Designing an antibody against a Micromonospora ABM domain

The target is an ABM domain-containing protein from Micromonospora, possibly just one domain of it. The binding site spans both helices and strands of its fold.

Target sequence: MSVITLTQFTIEPGVAGALRTRHTELVAAIRSATPGLVEARLGSVDEQTWVGIWRWDCAEHLQAARRIAPDLPETAAAFSLARAITADDVAVVDEH

The binder is an antibody Fv with a heavy chain (HC) and a light chain (LC), each numbered sequentially. Residues without a chain label belong to the target.

Starting binder: VH: QVQLQESGPGLVKPSETLSLTCTVSGGLNRNYLFTWIRQPPGKGLEWIGYISYSGSTNYNPSLKSRVTISVDTSKSQFSLKLSSVTAADTAVYYCATAKQGGIFPLLALDVWGHGTTVTVSS VL: DIQMTQSPSSVSASVGDRVTITCRASQGISYYLAWYQQKPGKAPKLLIYAARFLQSGVPSRFSGSGSGTDFTLTISSLQPEDFATYYCQQSRDYPWTFGQGTKVEIK

The predicted pose of the binder on its target:
Amino acid sequence: MSVITLTQFTIEPGVAGALRTRHTELVAAIRSATPGLVEARLGSVDEQTWVGIWRWDCAEHLQAARRIAPDLPETAAAFSLARAITADDVAVVDEH
Amino acid sequence: QVQLQESGPGLVKPSETLSLTCTVSGGLNRNYLFTWIRQPPGKGLEWIGYISYSGSTNYNPSLKSRVTISVDTSKSQFSLKLSSVTAADTAVYYCATAKQGGIFPLLALDVWGHGTTVTVSS
Amino acid sequence: DIQMTQSPSSVSASVGDRVTITCRASQGISYYLAWYQQKPGKAPKLLIYAARFLQSGVPSRFSGSGSGTDFTLTISSLQPEDFATYYCQQSRDYPWTFGQGTKVEIK
Repeated sequence: MSVITLTQFTIEPGVAGALRTRHTELVAAIRSATPGLVEARLGSVDEQTWVGIWRWDCAEHLQAARRIAPDLPETAAAFSLARAITADDVAVVDEH
Repeated sequence: QVQLQESGPGLVKPSETLSLTCTVSGGLNRNYLFTWIRQPPGKGLEWIGYISYSGSTNYNPSLKSRVTISVDTSKSQFSLKLSSVTAADTAVYYCATAKQGGIFPLLALDVWGHGTTVTVSS
Repeated sequence: DIQMTQSPSSVSASVGDRVTITCRASQGISYYLAWYQQKPGKAPKLLIYAARFLQSGVPSRFSGSGSGTDFTLTISSLQPEDFATYYCQQSRDYPWTFGQGTKVEIK
């Protein structure tokens, strides 16, 4: 069963370009280190509120990624831009 | 806002099983780990273990042979059983939630129950 | 098991003082570090998650810093309601472990 992870970054508006760059680098690092990341999008709710929308092919691959992601230098780089980070898992129950 | 409340007997005889229930207002969901922590009188905090929404458990190795944590999603509850208790198991027992969502599972214990005192005495 | 060592064991301080509490992990824990405040007879309350992010509703005089093995909680200007015991806790590896606590007392 696929899982979507939502990661919300609250940032100062002036760092949005840097966030986009660091999100790209983080996605590449995750894909290089662990399998199962099918899709990764970064969206904007407003100037301060940005959401990474990542789709995983199964829960087991997400769990494997969770064990390594915090130790990647790209994680710290993205973290450093945020004033707050929140996150949710969403199980995909219907898809059209 | 999620609220947690522990319930169960406050007095348990040695060698018997300590049994507690935590009721979660607002229901259980997949973004949380449902956690038990204890604090002996005048001492620090000890993590007992957790159960996930789907029933996966992780226990402190020091207690693993005596601990069972269970979840009942239909009742919005999770429970602790600790078998073969001794006086060393006398403590305040807390239930708490840890948010695990996203690729960066922060795992901080963000909501705690009030705690319930359990005394092991003959 | 990852040992969490807090320093100092206790602090005697006055209202308005800057208070700094340190926490050292016996091995690297990245950002998997939280700080809690506990008052007598009450449950712990989360202050800081992921080493540096302030939990919602926590006053801005609290701040956290550090990564890896060395972490700091700072209270920039101590208030009467801040007299409590403070705990750090790691969640990088099982079992999750707490520091032994730091009691902040009125001078």

Every structure, and every gain, loss or tie in binding, is computed rather than measured. Each mutant is compared with the parent sequence, meaning the best design so far.

1. Q: True or false: with LC Ser91 to Asn, the binder no longer binds as well as the parent sequence. A: False; it is predicted to bind about as well. Neither small polar side chain in CDR-L3 steadily touches the target, so the change has little to act on. Ser stays.

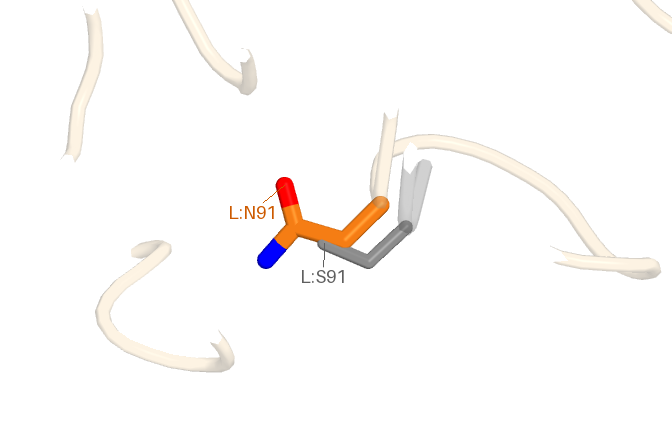
LC Ser91 to Asn, with no target residue near enough to draw; close-ups show old side chains in gray, new ones in orange and target residues in blue. Here and below, any dashes link polar atoms that lie close in one sampled model; the text counts only contacts that most of the models share.

2. Q: How would you characterise the impact of HC Gly101 to Pro and HC Gly102 to Tyr on the bound state? A: It is greatly destabilised in the model. Both new CDR-H3 residues hydrogen-bond to Arg66 through their backbones, but HC 102 loses its bond to Asp89. Rigid proline or bulky tyrosine may strain a turn that glycine makes easily. Neither is kept.

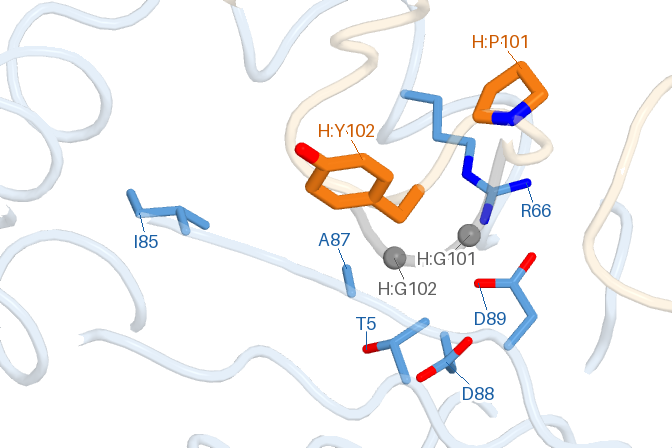
HC Gly101 to Pro and HC Gly102 to Tyr, with Arg66, Ala87, Asp88 and Asp89.

3. Q: After HC Pro105 to Tyr and LC Arg52 to Pro, does the binder bind more or less avidly? A: Less avidly, by prediction. HC 105 still rests against Arg66. In CDR-L2, however, arginine hydrogen-bonds to the backbone of Phe79 and Ala82, which proline cannot do. HC Arg30 also leaves Ala91. The lost bonds are a plausible cause, though either change could contribute, and both are dropped.

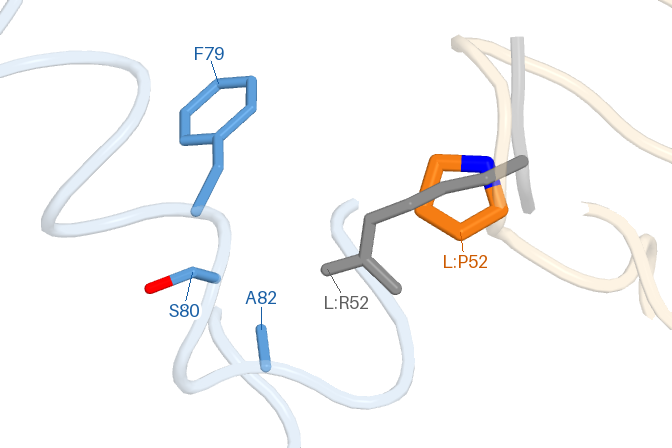
LC Arg52 to Pro, with Phe79, Ser80 and Ala82.

4. Q: True or false: with HC Ile103 to Arg and LC Phe53 to Thr, binding falls short of the parent sequence. A: True; predicted binding is far weaker. HC Ile103 sits among Ile30, Trp54, Trp56, Ala65 and Ala69, while LC Phe53 covers Phe79 and the strand from Arg83 to Ile85. The mutant cannot be placed reliably on the target. Burying a charge and shrinking an aromatic anchor could each be costly. Both are discarded.

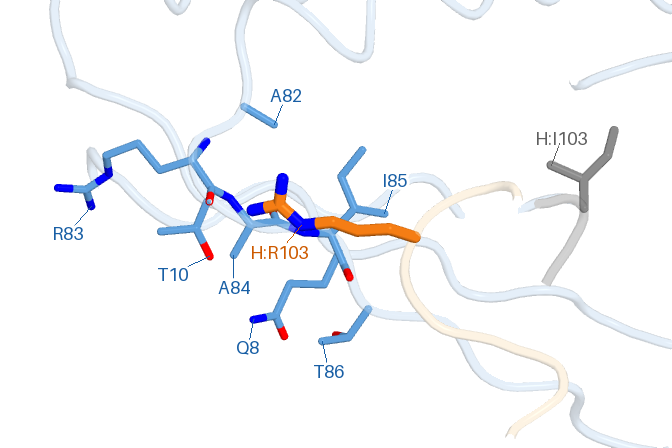
HC Ile103 to Arg, laid onto the earlier design's pose, with Gln8, Thr10 and Ala82 through Thr86.

5. Q: What is the impact of HC Gly101 to Leu and HC Ile103 to Val on the bound state? A: The model finds it stabilised. Glycine only grazes the target, whereas leucine lies against Ile85 and Ala87. Valine gives up Ala65 and Ala69 but keeps Ile30 and both tryptophans, and HC Phe104 gains Ala78 and Ile85. The new nonpolar packing seems to outweigh losses that include the HC Lys99 salt bridge to Asp88. Both changes enter the parent sequence and share the credit.

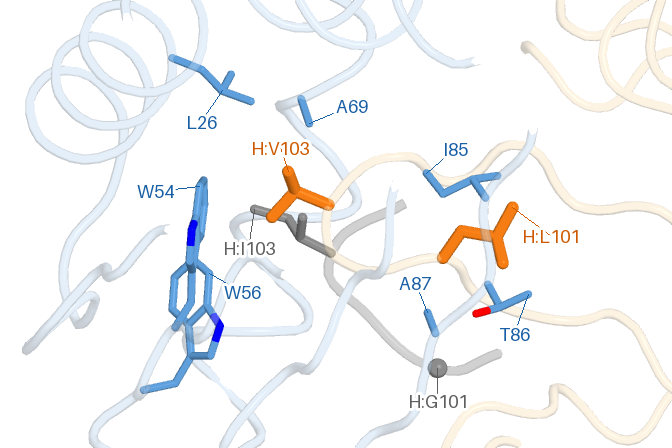
HC Gly101 to Leu and HC Ile103 to Val, with Trp54, Trp56, Ile85 and Ala87.

6. Q: After LC Tyr32 to Leu, is binding more or less avid? A: More avid, the prediction suggests. Both CDR-L1 side chains touch Pro70, but the binder shifts. HC Leu101 gains Asp88, HC Val103 reaches Leu62 and HC Gly102 recovers its bond to Asp89, while HC Arg30 and HC Asn31 lose contacts. The smaller side chain may let CDR-H3 seat better. Leucine is carried forward.

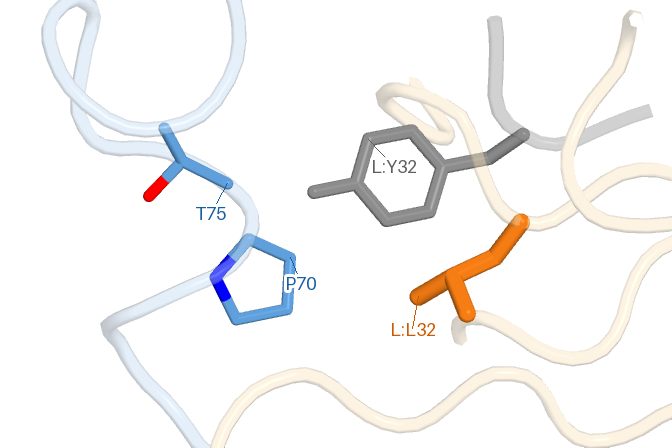
LC Tyr32 to Leu, with Pro70 and Thr75.

7. Q: True or false: with LC Arg52 to Lys, the binder no longer matches the parent sequence. A: False; computed binding is about the same. Arginine here bonds to the backbone of Phe79, Ser80 and Ala82, and lysine only to that of Phe79. A long, positive hydrogen-bond donor apparently suffices. Arg stays.

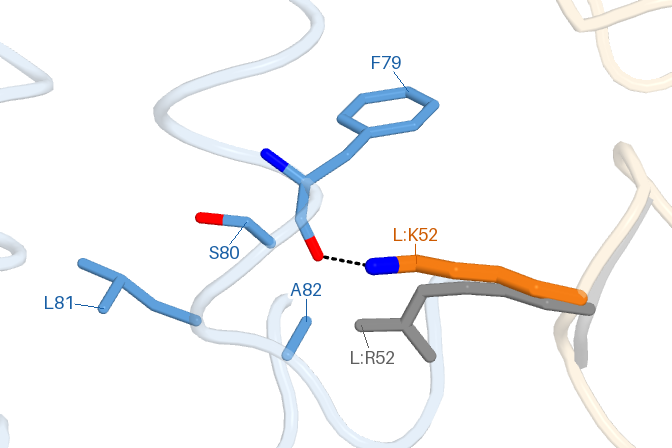
LC Arg52 to Lys, with Phe79, Ser80, Leu81 and Ala82.

8. Q: How does LC Tyr49 to Trp affect the bound state? A: It is strongly destabilised in the model. This framework tyrosine hydrogen-bonds to the backbone of Ile85. Tryptophan merely leans on that residue, and HC Leu106 loses contact with it. The larger ring probably sacrifices a well-placed hydroxyl and crowds its neighbours, so Tyr stays.

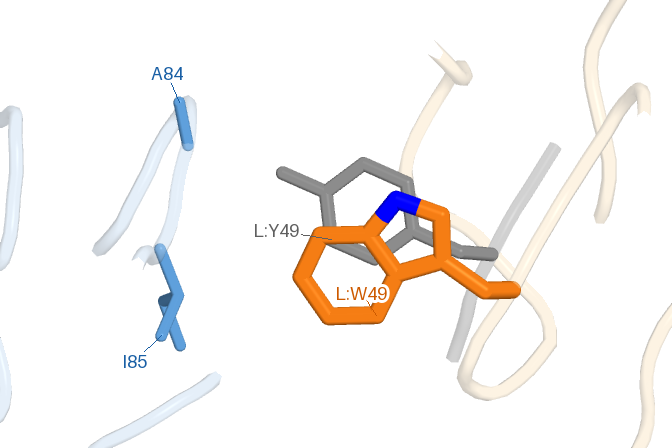
LC Tyr49 to Trp, with Ala84 and Ile85.

9. Q: After HC Gln100 to Glu, does the binder bind more or less avidly? A: More avidly, as modelled. Both side chains only brush Gln63, Arg66 and Asp89, so the contacts do not explain the gain. Glutamate joins the parent sequence.

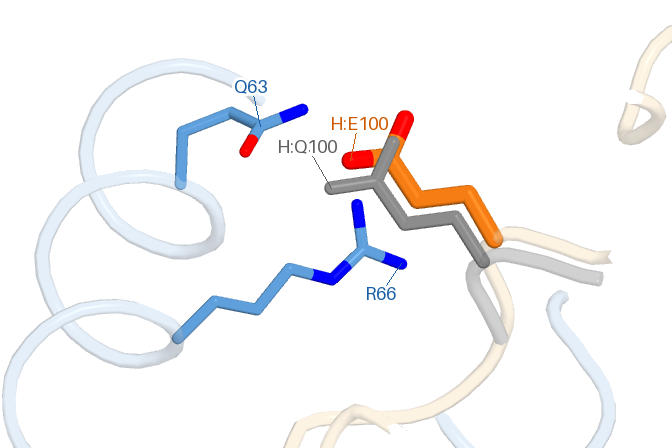
HC Gln100 to Glu, with Gln63 and Arg66.

10. Q: True or false: with HC Gly102 to Asp and LC Leu32 to Val, the binder binds less well than the parent sequence. A: True; it is predicted to bind far less well. Aspartate reaches Thr5 and hydrogen-bonds to Thr7, and HC Glu100 forms a salt bridge with Arg66. Yet the backbone bond to Asp89 goes, HC Leu101 leaves Asp88 and Asp89, and valine scarcely reaches Pro70. New polar contacts seemingly cannot repay a poorer fit. Neither change is kept.

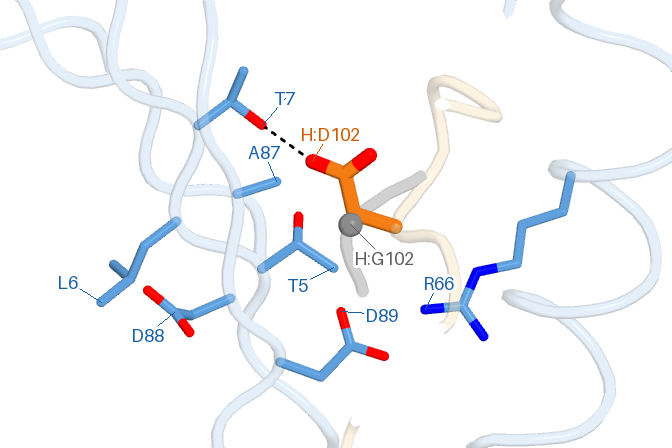
HC Gly102 to Asp, with Thr5, Thr7, Arg66 and Asp89.

11. Q: How would you characterise the impact of LC Leu32 to Val and LC Phe53 to Tyr on the bound state? A: The prediction is a large destabilisation. Valine still touches Pro70, but tyrosine keeps only Phe79, losing Ala82 through Ile85. The binder shifts, and HC Leu101 and HC Gly102 let go of Asp89. The added hydroxyl may not fit against the strand, though valine could share the blame. Both are dropped.

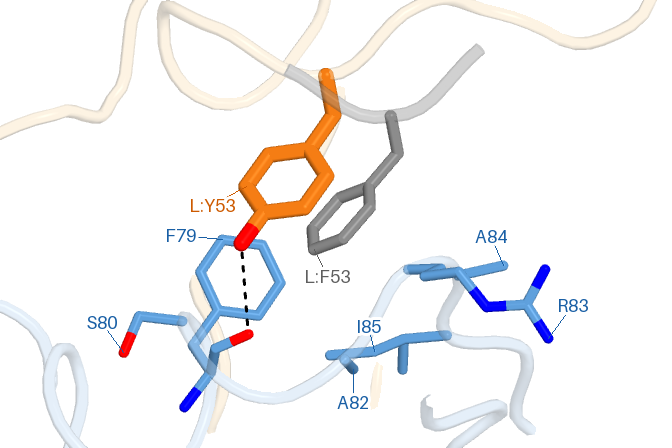
LC Phe53 to Tyr, with Phe79 and Ala82 through Ile85.

12. Q: After HC Phe104 to Met, is binding more or less avid? A: Much less avid, by prediction. The ring fills a largely nonpolar pocket formed by Leu26, Trp54, Ala69, Thr75 and Phe79. Methionine retains only Thr75 and Phe79, suggesting that a slim, flexible chain cannot fill the space. Phe stays.

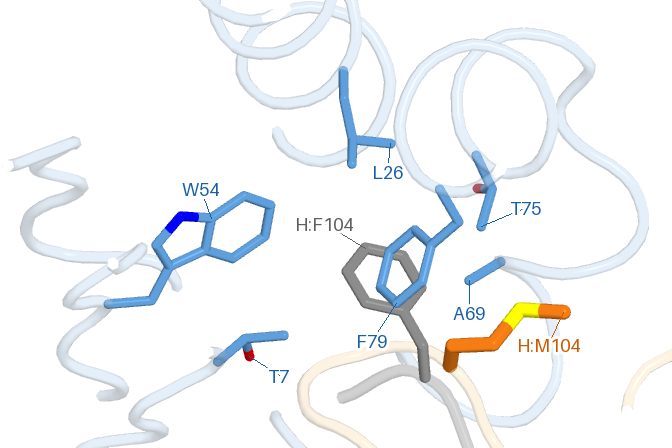
HC Phe104 to Met, with Leu26, Trp54, Ala69, Thr75 and Phe79.

13. Q: True or false: with HC Glu100 to Asn, the binder falls behind the parent sequence. A: False; modelled binding is about equal. Asparagine skims Arg66 and Asp89 and no longer reaches Gln63. Since a neutral residue does as well, negative charge alone is unlikely to explain glutamate's advantage over glutamine. Glu stays.

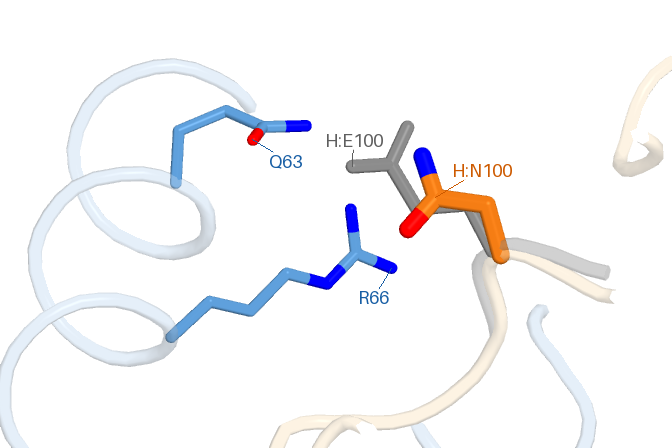
HC Glu100 to Asn, with Gln63 and Arg66.

14. Q: What do LC Tyr31 to Val and LC Phe53 to Tyr do to the bound state? A: They greatly destabilise it in the model. Valine loses the tyrosine's packing against Pro70 and Phe79. LC Tyr53 bonds to the Phe79 backbone and touches Ile85, but abandons Ala82 through Ala84. The binder shifts, and CDR-H3 again loses contacts with Asp88 and Asp89. Lost aromatic packing at either position could be responsible, and neither change is kept.

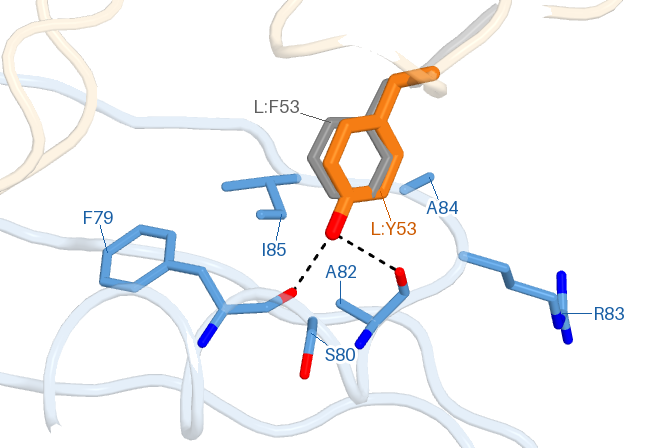
LC Phe53 to Tyr, with Phe79, Ser80 and Ala82 through Ile85.

15. Q: After HC Phe104 to Val, does the binder bind more or less avidly? A: Far less avidly, according to the model. Like methionine, valine holds Thr75 and Phe79 but misses Leu26, Trp54 and Ala69. New hydrogen bonds from HC Glu100 to Gln63 and Arg66 do not compensate. Being nonpolar appears insufficient without the ring's size and shape, so Phe stays.

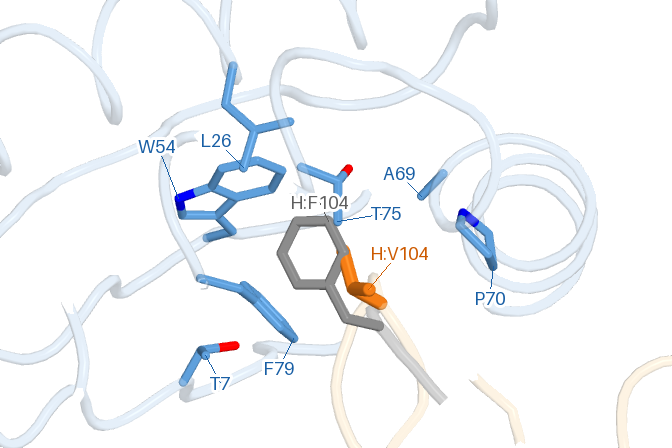
HC Phe104 to Val, with Leu26, Trp54, Ala69, Thr75 and Phe79.

16. Q: True or false: with HC Val103 to Ile, the binder no longer binds as well as the parent sequence. A: True; predicted binding is weaker. Isoleucine keeps valine's partners and adds Arg66 and Ala69, but HC Phe104 loses Trp54. The extra methyl group may nudge the neighbouring ring out of place. Valine stays, and this isolated reversal suggests it contributed in mutant 5.

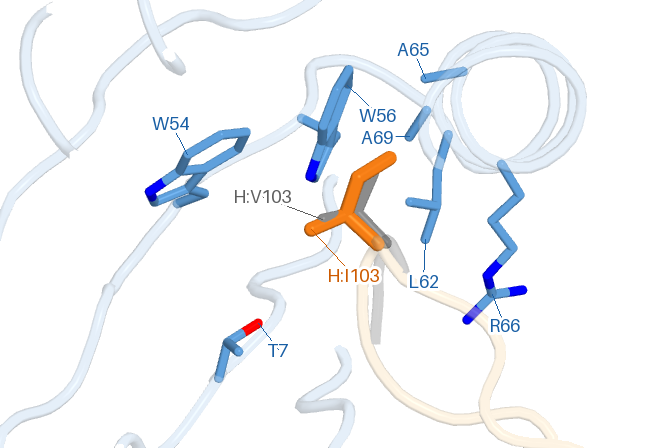
HC Val103 to Ile, with Trp54, Trp56, Leu62, Ala65, Arg66 and Ala69.

17. Q: How would you characterise the impact of LC Leu32 to Thr and LC Phe53 to Tyr on the bound state? A: The computed complex is much less stable. Threonine still meets Pro70. Tyrosine touches Phe79 and bonds to its backbone, but leaves Ala82 through Ile85, and CDR-H3 once more loses contacts with Asp88 and Asp89. LC Tyr53 is common to mutants 11, 14 and 17, making it the likely cause, though it is never tested alone. Both changes are dropped.

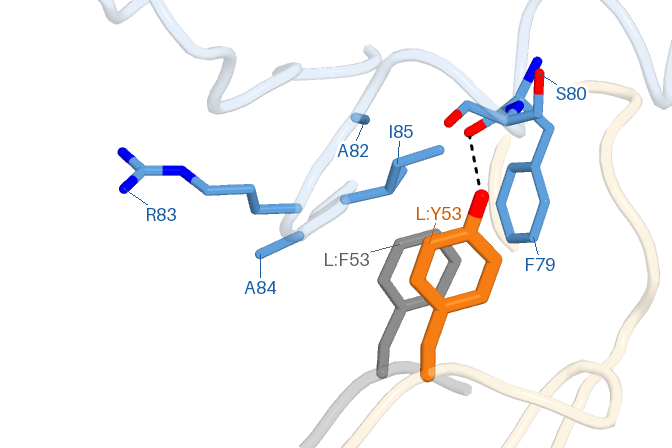
LC Phe53 to Tyr, with Phe79, Ser80 and Ala82 through Ile85.

The best design overall is mutant 9, which carries HC Gln100 to Glu, HC Gly101 to Leu, HC Ile103 to Val and LC Tyr32 to Leu. It is predicted to bind far better than the starting binder, with a confidently modelled interface.

Final binder: VH: QVQLQESGPGLVKPSETLSLTCTVSGGLNRNYLFTWIRQPPGKGLEWIGYISYSGSTNYNPSLKSRVTISVDTSKSQFSLKLSSVTAADTAVYYCATAKELGVFPLLALDVWGHGTTVTVSS VL: DIQMTQSPSSVSASVGDRVTITCRASQGISYLLAWYQQKPGKAPKLLIYAARFLQSGVPSRFSGSGSGTDFTLTISSLQPEDFATYYCQQSRDYPWTFGQGTKVEIK

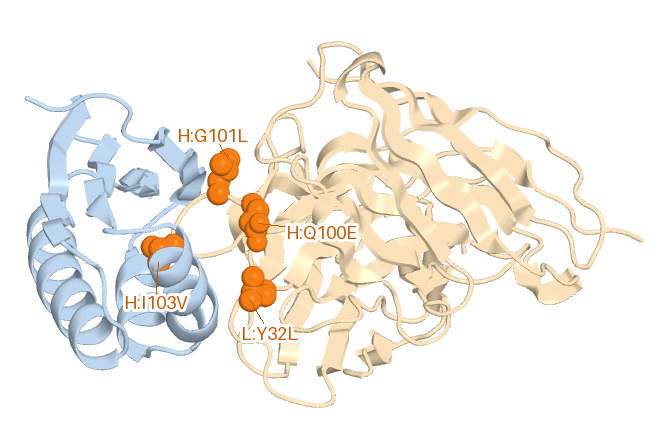
The whole final complex, with the target in pale blue, the binder in pale orange and side chains that differ from the start as orange spheres.

What does this target want from a binder? The predictions favor a closely fitted, nonpolar CDR-H3 tip. That means phenylalanine at HC 104 for the pocket between Leu26, Trp54 and Phe79, compact valine at HC 103 against Trp54 and Trp56, and leucine at HC 101 along Ala87 to Asp89. Glycine at HC 102 supplies backbone bonds to Arg66 and Asp89, while HC 100 accepts glutamate or asparagine.

On the light chain, they favor leucine at LC 32 against Pro70, with tyrosine retained beside it at LC 31, and phenylalanine at LC 53 across Phe79 and the adjacent strand. The target's exposed backbone suits tyrosine at LC 49 and arginine or lysine at LC 52.

The predictions argue against methionine or valine at HC 104, extra bulk at HC 103 and tryptophan at LC 49. On the weaker evidence of paired changes, they also discourage replacing HC Gly102, putting a charge at HC 103, proline at LC 52 and a hydroxyl-bearing side chain at LC 53. Throughout, they favor preserving the fit of the nonpolar anchors over adding polar contacts at its expense.